The binder, an antibody Fv, covered a largely helical patch on a nucleotidyltransferase domain protein from Clostridia, where aromatic and aliphatic side chains lay among charged ones. Every structure and binding outcome described here came from computation, not from laboratory measurement.

Target sequence: MDSRNVIRNIAEKYNLQSVGIFGSRSRGDNREDSDYDIFVIGSLSLDEELKLESELENLLNDNVDVVKINENTDKLLLKNIVNDAEVIYSKNNAFENLYKFIERFFIENSDFIHRRETDLID

Starting binder: VH: EVQLVESGAEVKKPGSSVKVSCKASGGTLSNYYQTWVRQAPGQGLEWVGGFLPLLGKTNYAQKFQGRVTITADESTSTAYMELTSLTSEDTAVYYCARENIYNPDDSHPWGQGTLVTVSS VL: DIQLTQSPSSLSASVGDRVTITCQASQDVYDYFNWYQQKPGKAPNLLIYDASNLLTGVPSRFRGSGSGTDFTFTISSLQPEDIATYYCQQDLYGLGTFGQGTRLEIK

Folding the sequences together gives this model.
């Protein structure tokens, strides 16, 4: 089963607003033993977040690090996510809204690569 | 359809503070930019500030920096604006608004406005 | 702060006239630019976002154009219900500055 389909199915199961891959696997510079770095947007308790991470690890047969986007998410990490992300699933424009907010509110001209809106979701 | 309902009118003395609430009838606040705009009697619109609850990011107009605090409570779907050190120049109707900044056509409700009167 | 210079400050026109309102930003705001309509005693209503995108349900006689620093709002054929005050707004960096407003009246 394609890893993207696995992640999409889990996003739907947990009623997430958005999910995607970032980090080395999104950029294509991952090592063979690299973790999956996965961002999520949605209402998840800590227990649900840990359960989600475990389910993804079992289905992908790899280590998975889940990052739930919230007010505690490091700002540099947010920039890297929106710049590098492969967005697999976005409901109600959740990722597009985050991308647009970061583009408008956090970015100085020199360090951000603007992606067209149609390129954000496959 | 989401509606924003603001708290009732207030009369305040100079030097005091006011906290206006803005309750959404549905939906989450976290993905939407919460904004506050005021309008003094007979005057134009003046942007006060904005807040994105998902990321805890606030922006305040320079004029209000240090006097305004915008917050939200996700459990009650309510945004708040607190303005301190009030003067008669702060007498205005205070509007809250919510926008989906990616696609404003999706949701752009405004509250009914809260009149704050500052008088001795 | 980014300043917006909106003109004219007031305008009288007849039903059927073409109405043009302009707004100039003190720096490049790209297309992060909106137009609002406010009728007396009511909250403002968004008409146009990102310079040129008309909200669903807004009549097609309303138009927005421009980018960067120079923006234009046009009503192609003025109707009686268009009596209102119109405001431009920029929202680059989430700093939602408004223009001074244009009071539109019908002759």
């Amino acid at each position: 089963m394609d890893s993207r389909n696995v992640i999409r199915n889990i996003a739907e199961k947990y009623n997430l607003q958005s999910v995607g891959i970032f980090g080395s696997r999104s950029r294509g510079d991952n090592r063979e033993d690299s973790d999956y770095d996965i961002f999520v947007i949605g209402s998840l308790s800590l227990d649900e977040e840990l359960k989600l991470e475990s389910e993804l690890e079992n289905l992908l047969n790899d280590n998975v690090d889940v990052v739930k986007i919230n007010e505690n998410t490091d700002k540099l990490l947010l920039k890297n996510i929106v710049n590098d992300a492969e967005v697999i699933y976005s409901k109600n424009n959740a990722f597009e809204n985050l991308y647009k907010f970061i583009e408008r509110f956090f970015i100085e001209n020199s360090d951000f690569i603007h992606r067209r809106e149609t390129d954000l979701i496959d | 359809e989401v509606q924003l309902v603001e708290s009732g009118a207030e009369v305040k003395k100079p030097g005091s503070s006011v906290k206006v609430s803005c309750k959404a009838s549905g939906g989450t606040l976290s993905n939407y930019y919460q904004t506050w705009v005021r309008q003094a009697p007979g005057q134009g619109l003046e942007w006060v500030g904005g807040f994105l609850p998902l990321l805890g990011k606030t922006n305040y107009a320079q004029k209000f920096q240090g006097r305004v605090t915008i917050t939200a409570d996700e459990s009650t779907s309510t945004a708040y604006m607190e303005l301190t050190s009030l003067t008669s120049e702060d007498t205005a109707v205070y509007y809250c608004a919510r926008e989906n900044i990616y696609n404003p056509d999706d949701s752009h409700p405004w509250g009914q406005g809260t009149l704050v009167t500052v008088s001795s | 702060d980014i300043q917006l210079t909106q003109s004219p400050s007031s305008l009288s026109a007849s039903v059927g006239d073409r109405v043009t309102i302009t707004c100039q930003a003190s720096q490049d705001v790209y297309d992060y630019f909106n137009w609002y309509q406010q009728k007396p005693g009511k909250a403002p209503n968004l008409l146009i976002y990102d310079a040129s995108n008309l909200l669903t349900g807004v009549p097609s006689r309303f138009r927005g154009s421009g980018s960067g620093t120079d923006f234009t709002f046009t009503i192609s054929s003025l109707q009686p219900e268009d009596i209102a005050t119109y405001y431009c707004q920029q929202d680059l960096y989430g700093l939602g500055t408004f223009g001074q407003g244009t009071r539109l009246e019908i002759k």

Binder residues are marked HC (heavy chain) or LC (light chain) and numbered sequentially along each chain. Residues without a chain label belong to the target.

The first trial swapped HC Tyr33 to Ile, HC Leu54 to Tyr and LC Leu92 to Trp. The binder bearing these swaps was predicted to stick far worse than the running best, then the starting design. HC Tyr33 in CDR-H1 had rested on Phe101, HC Leu54 in CDR-H2 had touched Ile69 and Leu98 while sharing a backbone hydrogen bond with Glu71, and LC Leu92 had grazed Arg104. The variant had no reliable pose, and no one swap could be blamed.

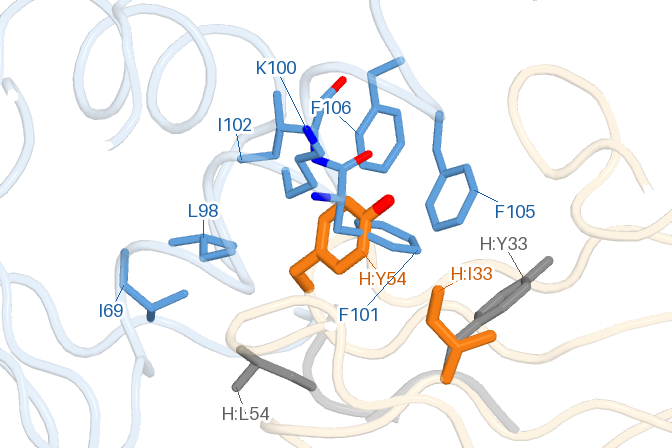
HC Leu54 to Tyr and HC Tyr33 to Ile, overlaid on the earlier pose near Leu98 and Phe101, with old side chains gray, new ones orange and target residues blue. The close-ups each come from a single predicted structure, whose polar contacts are dashed; the description keeps to bonds found in a majority of the models.

With HC Leu54 to Lys engineered in alone, the target was expected to find the binder a much looser partner. No dependable pose emerged. The leucine had sat against Ile69 and Leu98, a greasy spot that probably could not compensate for burying a charge.

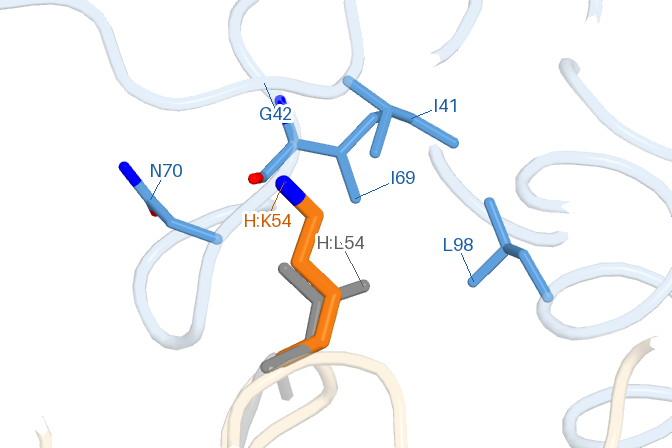
HC Leu54 to Lys, overlaid on the earlier pose near Ile69 and Leu98.

The next trial set HC Leu55 to Gln, HC Lys57 to Gly and LC Tyr32 to Glu against the running best, and the computed advantage went heavily to the running best. HC Leu55 had nestled among Leu78, Leu98 and Phe101, HC Lys57 had leaned on Phe101, and LC Tyr32 had lain against Arg104. Removing so much nonpolar surface at once may explain why the variant could not be placed with confidence.

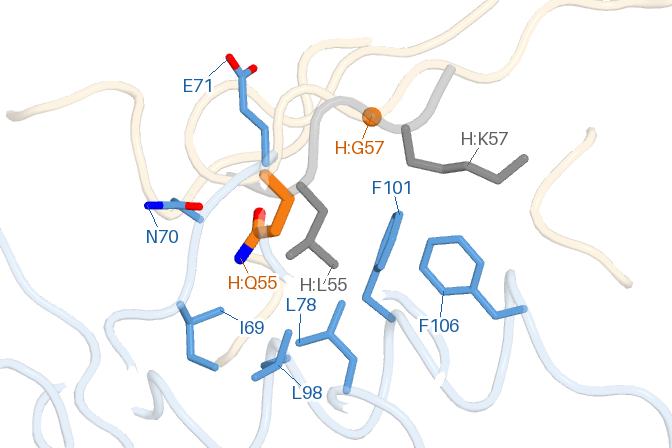
HC Leu55 to Gln and HC Lys57 to Gly, overlaid on the earlier pose near Leu78, Leu98 and Phe101.

For the variant combining HC Leu54 to Tyr, HC Asn100 to Glu and HC Tyr102 to Arg, affinity was estimated to be far lower than that of the running best. In CDR-H3, HC Asn100 had only brushed Asn93 and Asn97, while HC Tyr102 had contacted Glu96 and Glu117 and hydrogen-bonded to Asn97 through backbone. An arginine might seem suited to those glutamates, but its effect could not be separated from the others, and the pose was uncertain.

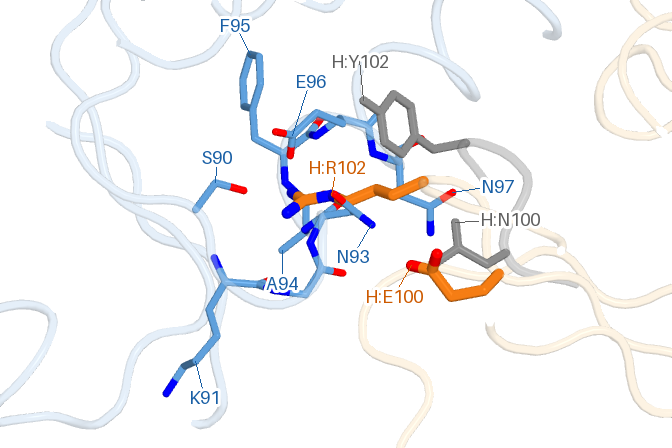
HC Tyr102 to Arg and HC Asn100 to Glu, overlaid on the earlier pose near Asn93, Glu96 and Asn97.

The binder bearing LC Tyr32 to Phe, in CDR-L1, was predicted to stick far better than the running best, and took its place. The ring kept Arg104 and added Lys100, so shedding the hydroxyl may have let it settle against the carbon stems of both. The whole pose shifted too. HC Leu52 gained Phe105 and HC Leu54 gained Asn70 and Leu78, while HC Leu55 left Leu78 and backbone hydrogen bonds from HC Asn31 to Asn97 and from HC Leu54 to Glu71 disappeared.

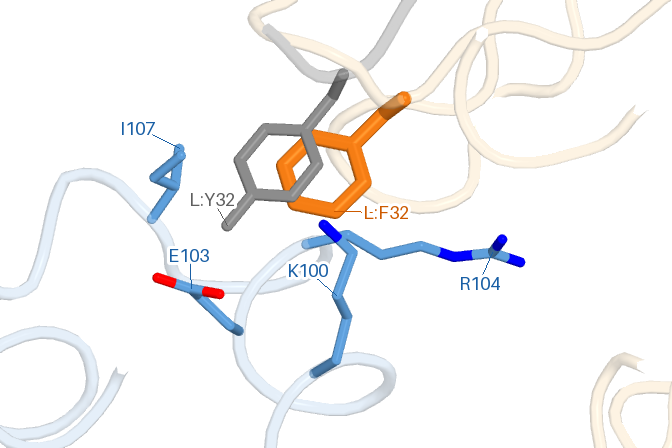
LC Tyr32 to Phe, with Lys100, Glu103, Arg104 and Ile107.

When LC Asp50 to Leu was added in CDR-L2, the target was expected to find the binder a tighter partner, and this swap was also carried forward. The aspartate had hardly reached Lys100, whereas the leucine packed against it, although LC Tyr93 lost its packing on Glu108. A lysine offers a hydrocarbon stem as well as a charge, and covering the stem seemed to be worth more here than a marginal opposite charge.

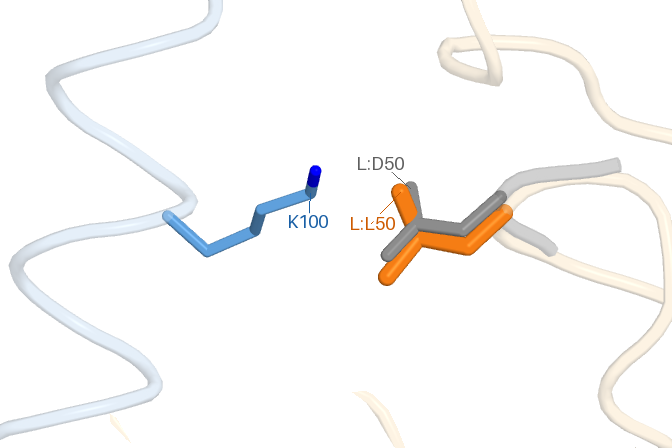
LC Asp50 to Leu, with Lys100.

Comparing HC Tyr33 to Ser, LC Phe32 to Val and LC Tyr93 to Asp with the running best gave a large predicted advantage to the running best. Three rings went at once, leaving no credible pose. HC Tyr33 had met Phe101 and Phe105, and LC Phe32 had spanned Lys100, Glu103, Arg104 and Ile107. LC Tyr93 in CDR-L3 had touched Ile107 and hydrogen-bonded to Glu108 and the Arg104 backbone. The smaller replacements probably could not cover the same surface.

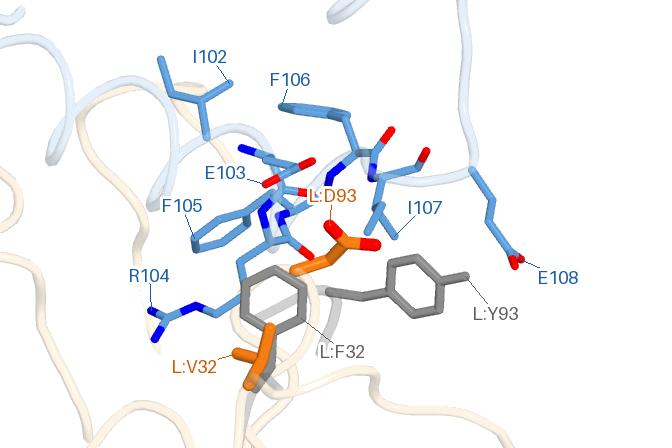
LC Phe32 to Val and LC Tyr93 to Asp, overlaid on the earlier pose near Arg104, Ile107 and Glu108.

The HC Lys57 to Ile variant's affinity was estimated to be lower than that of the running best. Both side chains lay on Phe105, so the differences were elsewhere. HC Ser30 lost its packing and hydrogen bond with Glu71, and HC Leu54 lost a backbone hydrogen bond to Lys75. HC Leu54 regained Ile69 and its bond to Glu71, and HC Leu55 regained Leu78. The branched side chain may have nudged CDR-H2 toward its starting arrangement.

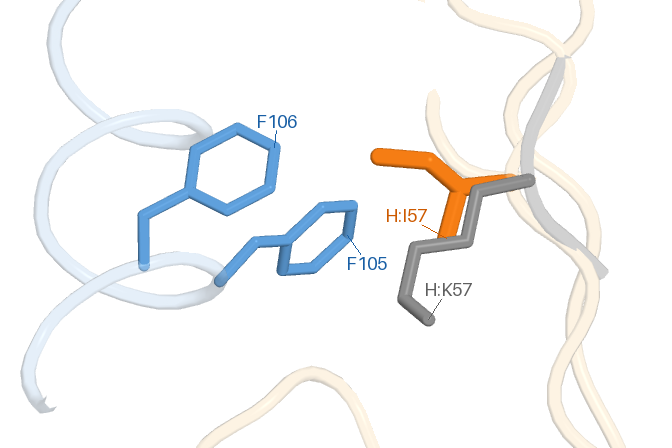
HC Lys57 to Ile near Phe105 and Phe106, with the old binder laid onto the new pose.

The binder bearing HC Tyr33 to Met was predicted to stick far worse than the running best, and had no trustworthy pose. Methionine is hydrophobic but flexible, and it lacks the flat face that tyrosine had presented to Phe101 and Phe105. Because this swap came alone, it suggested that the position needed a ring and not merely a greasy side chain.

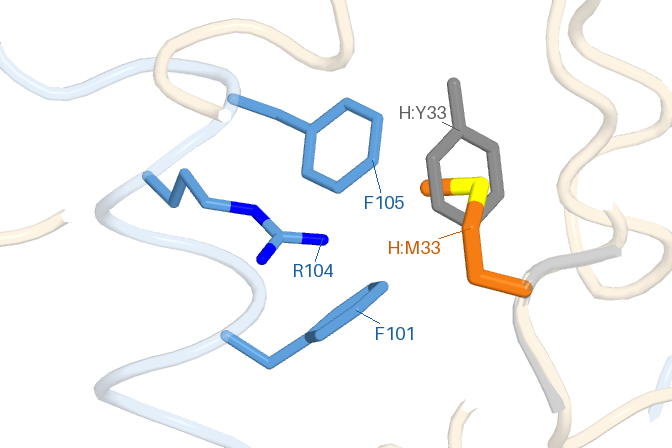
HC Tyr33 to Met, overlaid on the earlier pose near Phe101, Arg104 and Phe105.

With HC Tyr33 to Pro, HC Leu54 to Pro and LC Tyr93 to Lys built in, the target was expected to find the binder a far looser partner. At stake were the HC Tyr33 contacts with both phenylalanines, the HC Leu54 contacts with Asn70, Lys75 and Leu78, and the LC Tyr93 contacts with Arg104, Ile107 and Glu108. Proline restricts the backbone and could have distorted either heavy-chain loop, but without a reliable pose the cause stayed open.

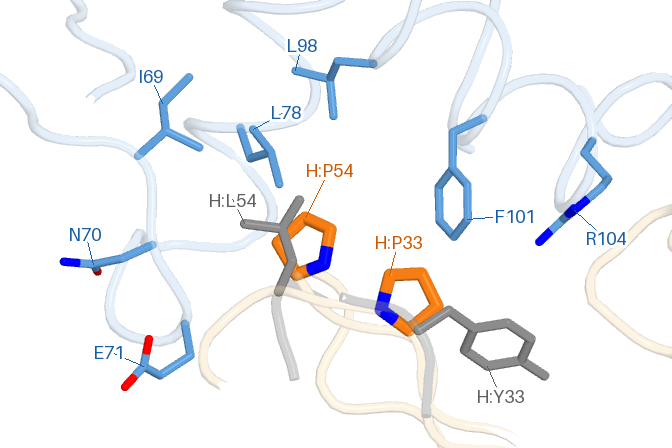
HC Leu54 to Pro and HC Tyr33 to Pro, overlaid on the earlier pose near Asn70, Leu78 and Phe101.

HC Pro53 to Lys versus the running best came out strongly in favor of the running best in the prediction. Like the proline, the lysine only skimmed Glu71, forming no salt bridge. HC Ser30 lost its hold on Glu71 and HC Ile101 lost Leu98, though HC Leu55 gained Phe105. The proline may have mattered by shaping CDR-H2, since its own contact hardly explained so large a drop.

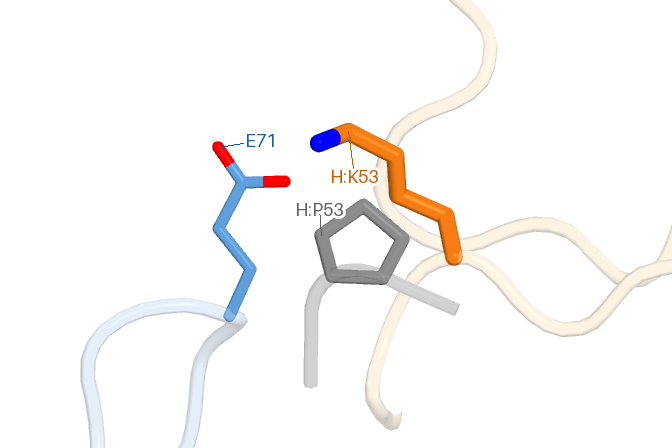
HC Pro53 to Lys, with Glu71.

Affinity for the HC Lys57 to Trp variant was estimated to fall below that of the running best. Where lysine had touched only Phe105, tryptophan also reached Lys75, Leu78, Phe101, Ile102 and Phe106. The pose moved, bringing HC Asn31 onto Ala94 and HC Leu54 onto Ile41 and Ile69, but parting HC Tyr33 from Phe105 and HC Ser30 from Glu71. As with isoleucine here, the local packing apparently did not repay the disturbance elsewhere.

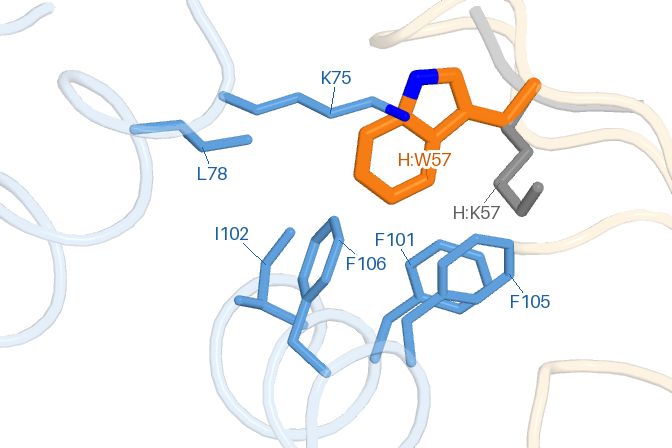
HC Lys57 to Trp among Leu78, Phe101, Phe105 and Phe106, with the old binder laid onto the new pose.

The binder bearing HC Tyr33 to Phe, LC Tyr30 to Arg and LC Asp91 to Glu was predicted to stick better, and became the running best. HC Phe33 kept a ring against Phe101 and Phe105, and LC Glu91 preserved the packing and salt bridge with Arg104. LC Arg30 traded the tyrosine's contacts with Ile107 and Glu108 for a salt bridge to Glu103, despite lying near the like charge of Lys100. HC Asn59 gained Phe105 and LC Gly94 gained a backbone hydrogen bond with Arg104, while LC Phe32 lost Ile107. No swap could be credited individually.

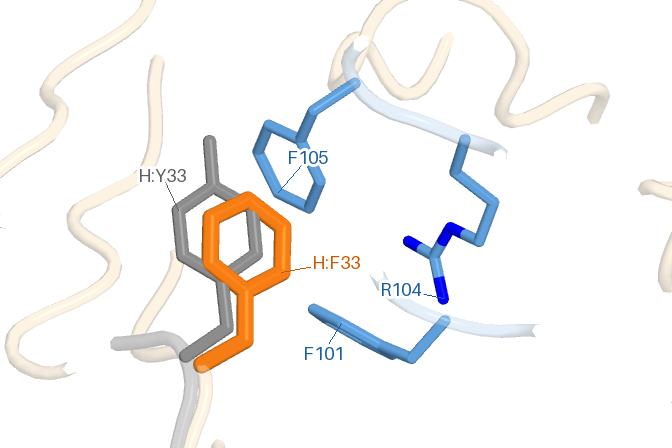
HC Tyr33 to Phe, with Phe101, Arg104 and Phe105.

Given HC Leu52 to Ala, HC Ser107 to Lys and LC Tyr93 to Gly, the target was expected to find the binder an essentially unchanged partner, so the running best stayed. HC Ala52 still touched Phe101 and Phe105, and HC position 107 made no lasting contact either way. LC Gly93 lost Ile107 but kept the backbone hydrogen bond with Arg104, which needs no side chain. New HC Leu55 contacts with Phe101, Ile102 and Phe105 may have offset those lost by HC Asn59, HC Glu99 and HC Ile101.

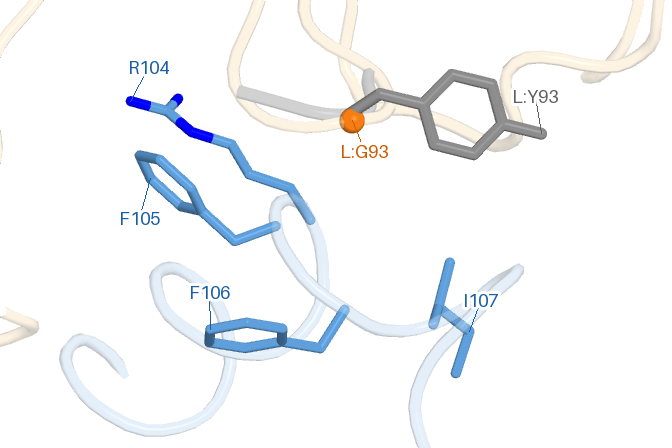
LC Tyr93 to Gly, with Arg104 and Ile107.

Weighing HC Leu52 to Phe, HC Leu54 to His and LC Asp31 to Ser against the running best gave the running best a wide computed lead. A bulkier ring might have crowded Phe101 and Phe105, histidine replaced the leucine lying on Asn70 and Leu78, and serine could not keep the aspartate's salt bridge to Lys100. No convincing pose was found to tell these possibilities apart.

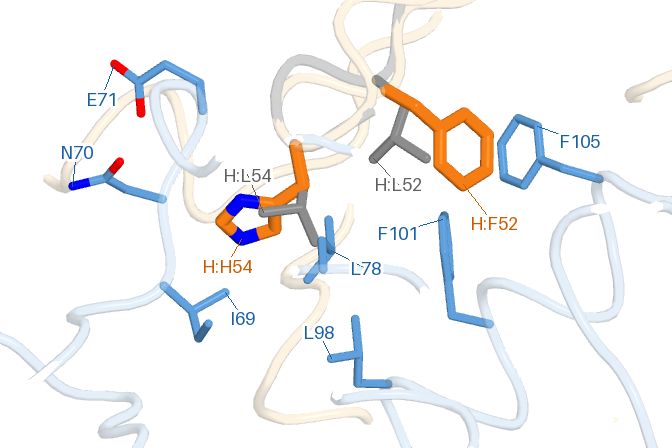
HC Leu54 to His and HC Leu52 to Phe, overlaid on the earlier pose near Leu78, Phe101 and Phe105.

The HC Glu99 to Gln variant's affinity was estimated to be close to that of the running best, which was retained. This CDR-H3 residue still lay on Phe101, and its salt bridge with Arg104 became a hydrogen bond. A neutral polar partner seemed sufficient, perhaps because LC Glu91 already paired with the arginine.

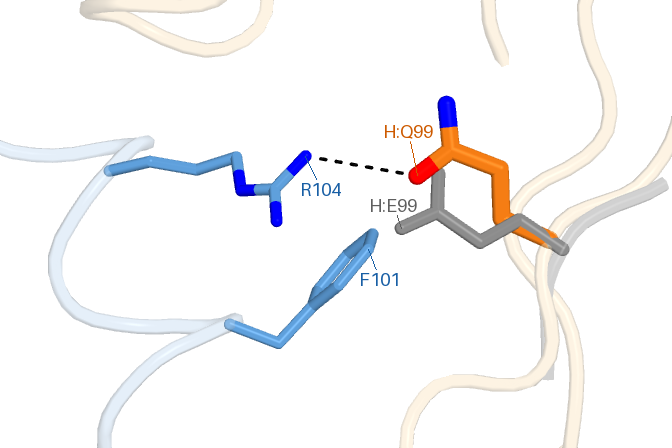
HC Glu99 to Gln, with Phe101 and Arg104.

The best design overall carried HC Tyr33 to Phe, LC Tyr30 to Arg, LC Tyr32 to Phe, LC Asp50 to Leu and LC Asp91 to Glu. It had a confidently modelled interface and was predicted to bind far better than the start.

Final binder: VH: EVQLVESGAEVKKPGSSVKVSCKASGGTLSNYFQTWVRQAPGQGLEWVGGFLPLLGKTNYAQKFQGRVTITADESTSTAYMELTSLTSEDTAVYYCARENIYNPDDSHPWGQGTLVTVSS VL: DIQLTQSPSSLSASVGDRVTITCQASQDVRDFFNWYQQKPGKAPNLLIYLASNLLTGVPSRFRGSGSGTDFTFTISSLQPEDIATYYCQQELYGLGTFGQGTRLEIK

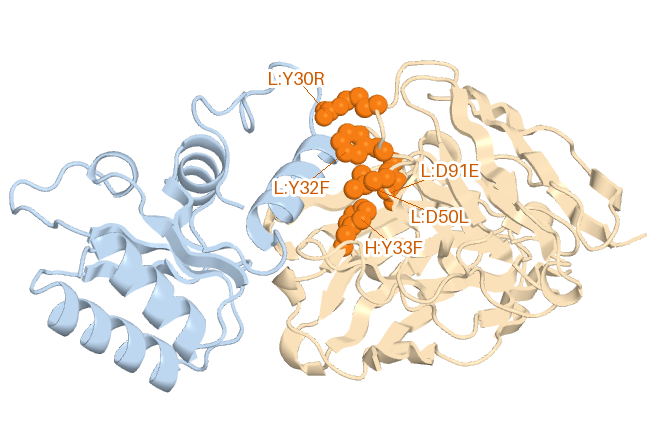
The final complex, with the target pale blue, the binder pale orange and side chains that differ from the start as orange spheres.

The predictions favored nonpolar cover for Phe101 and Phe105, with an aromatic ring at HC position 33, supported by HC Leu52 and HC Ile101, the latter also reaching Leu98. They favored leucine at HC position 54, beside Leu78, where every replacement tried belonged to a much poorer variant, although only lysine was tested alone. Along the stems of Lys100 and Arg104, they favored phenylalanine at LC position 32 and leucine at LC position 50. The best design also paired charges, with LC Asp31 at Lys100, LC Arg30 at Glu103 and LC Glu91 at Arg104, while HC position 99 could be acid or amide. HC Leu52 and LC Tyr93 tolerated trimming in the one combination that shrank both. The changes to avoid, by these predictions, were losing the ring at HC position 33, putting lysine at HC position 53 or 54, and replacing HC Lys57 with larger or branched hydrophobes that unsettled the surrounding contacts.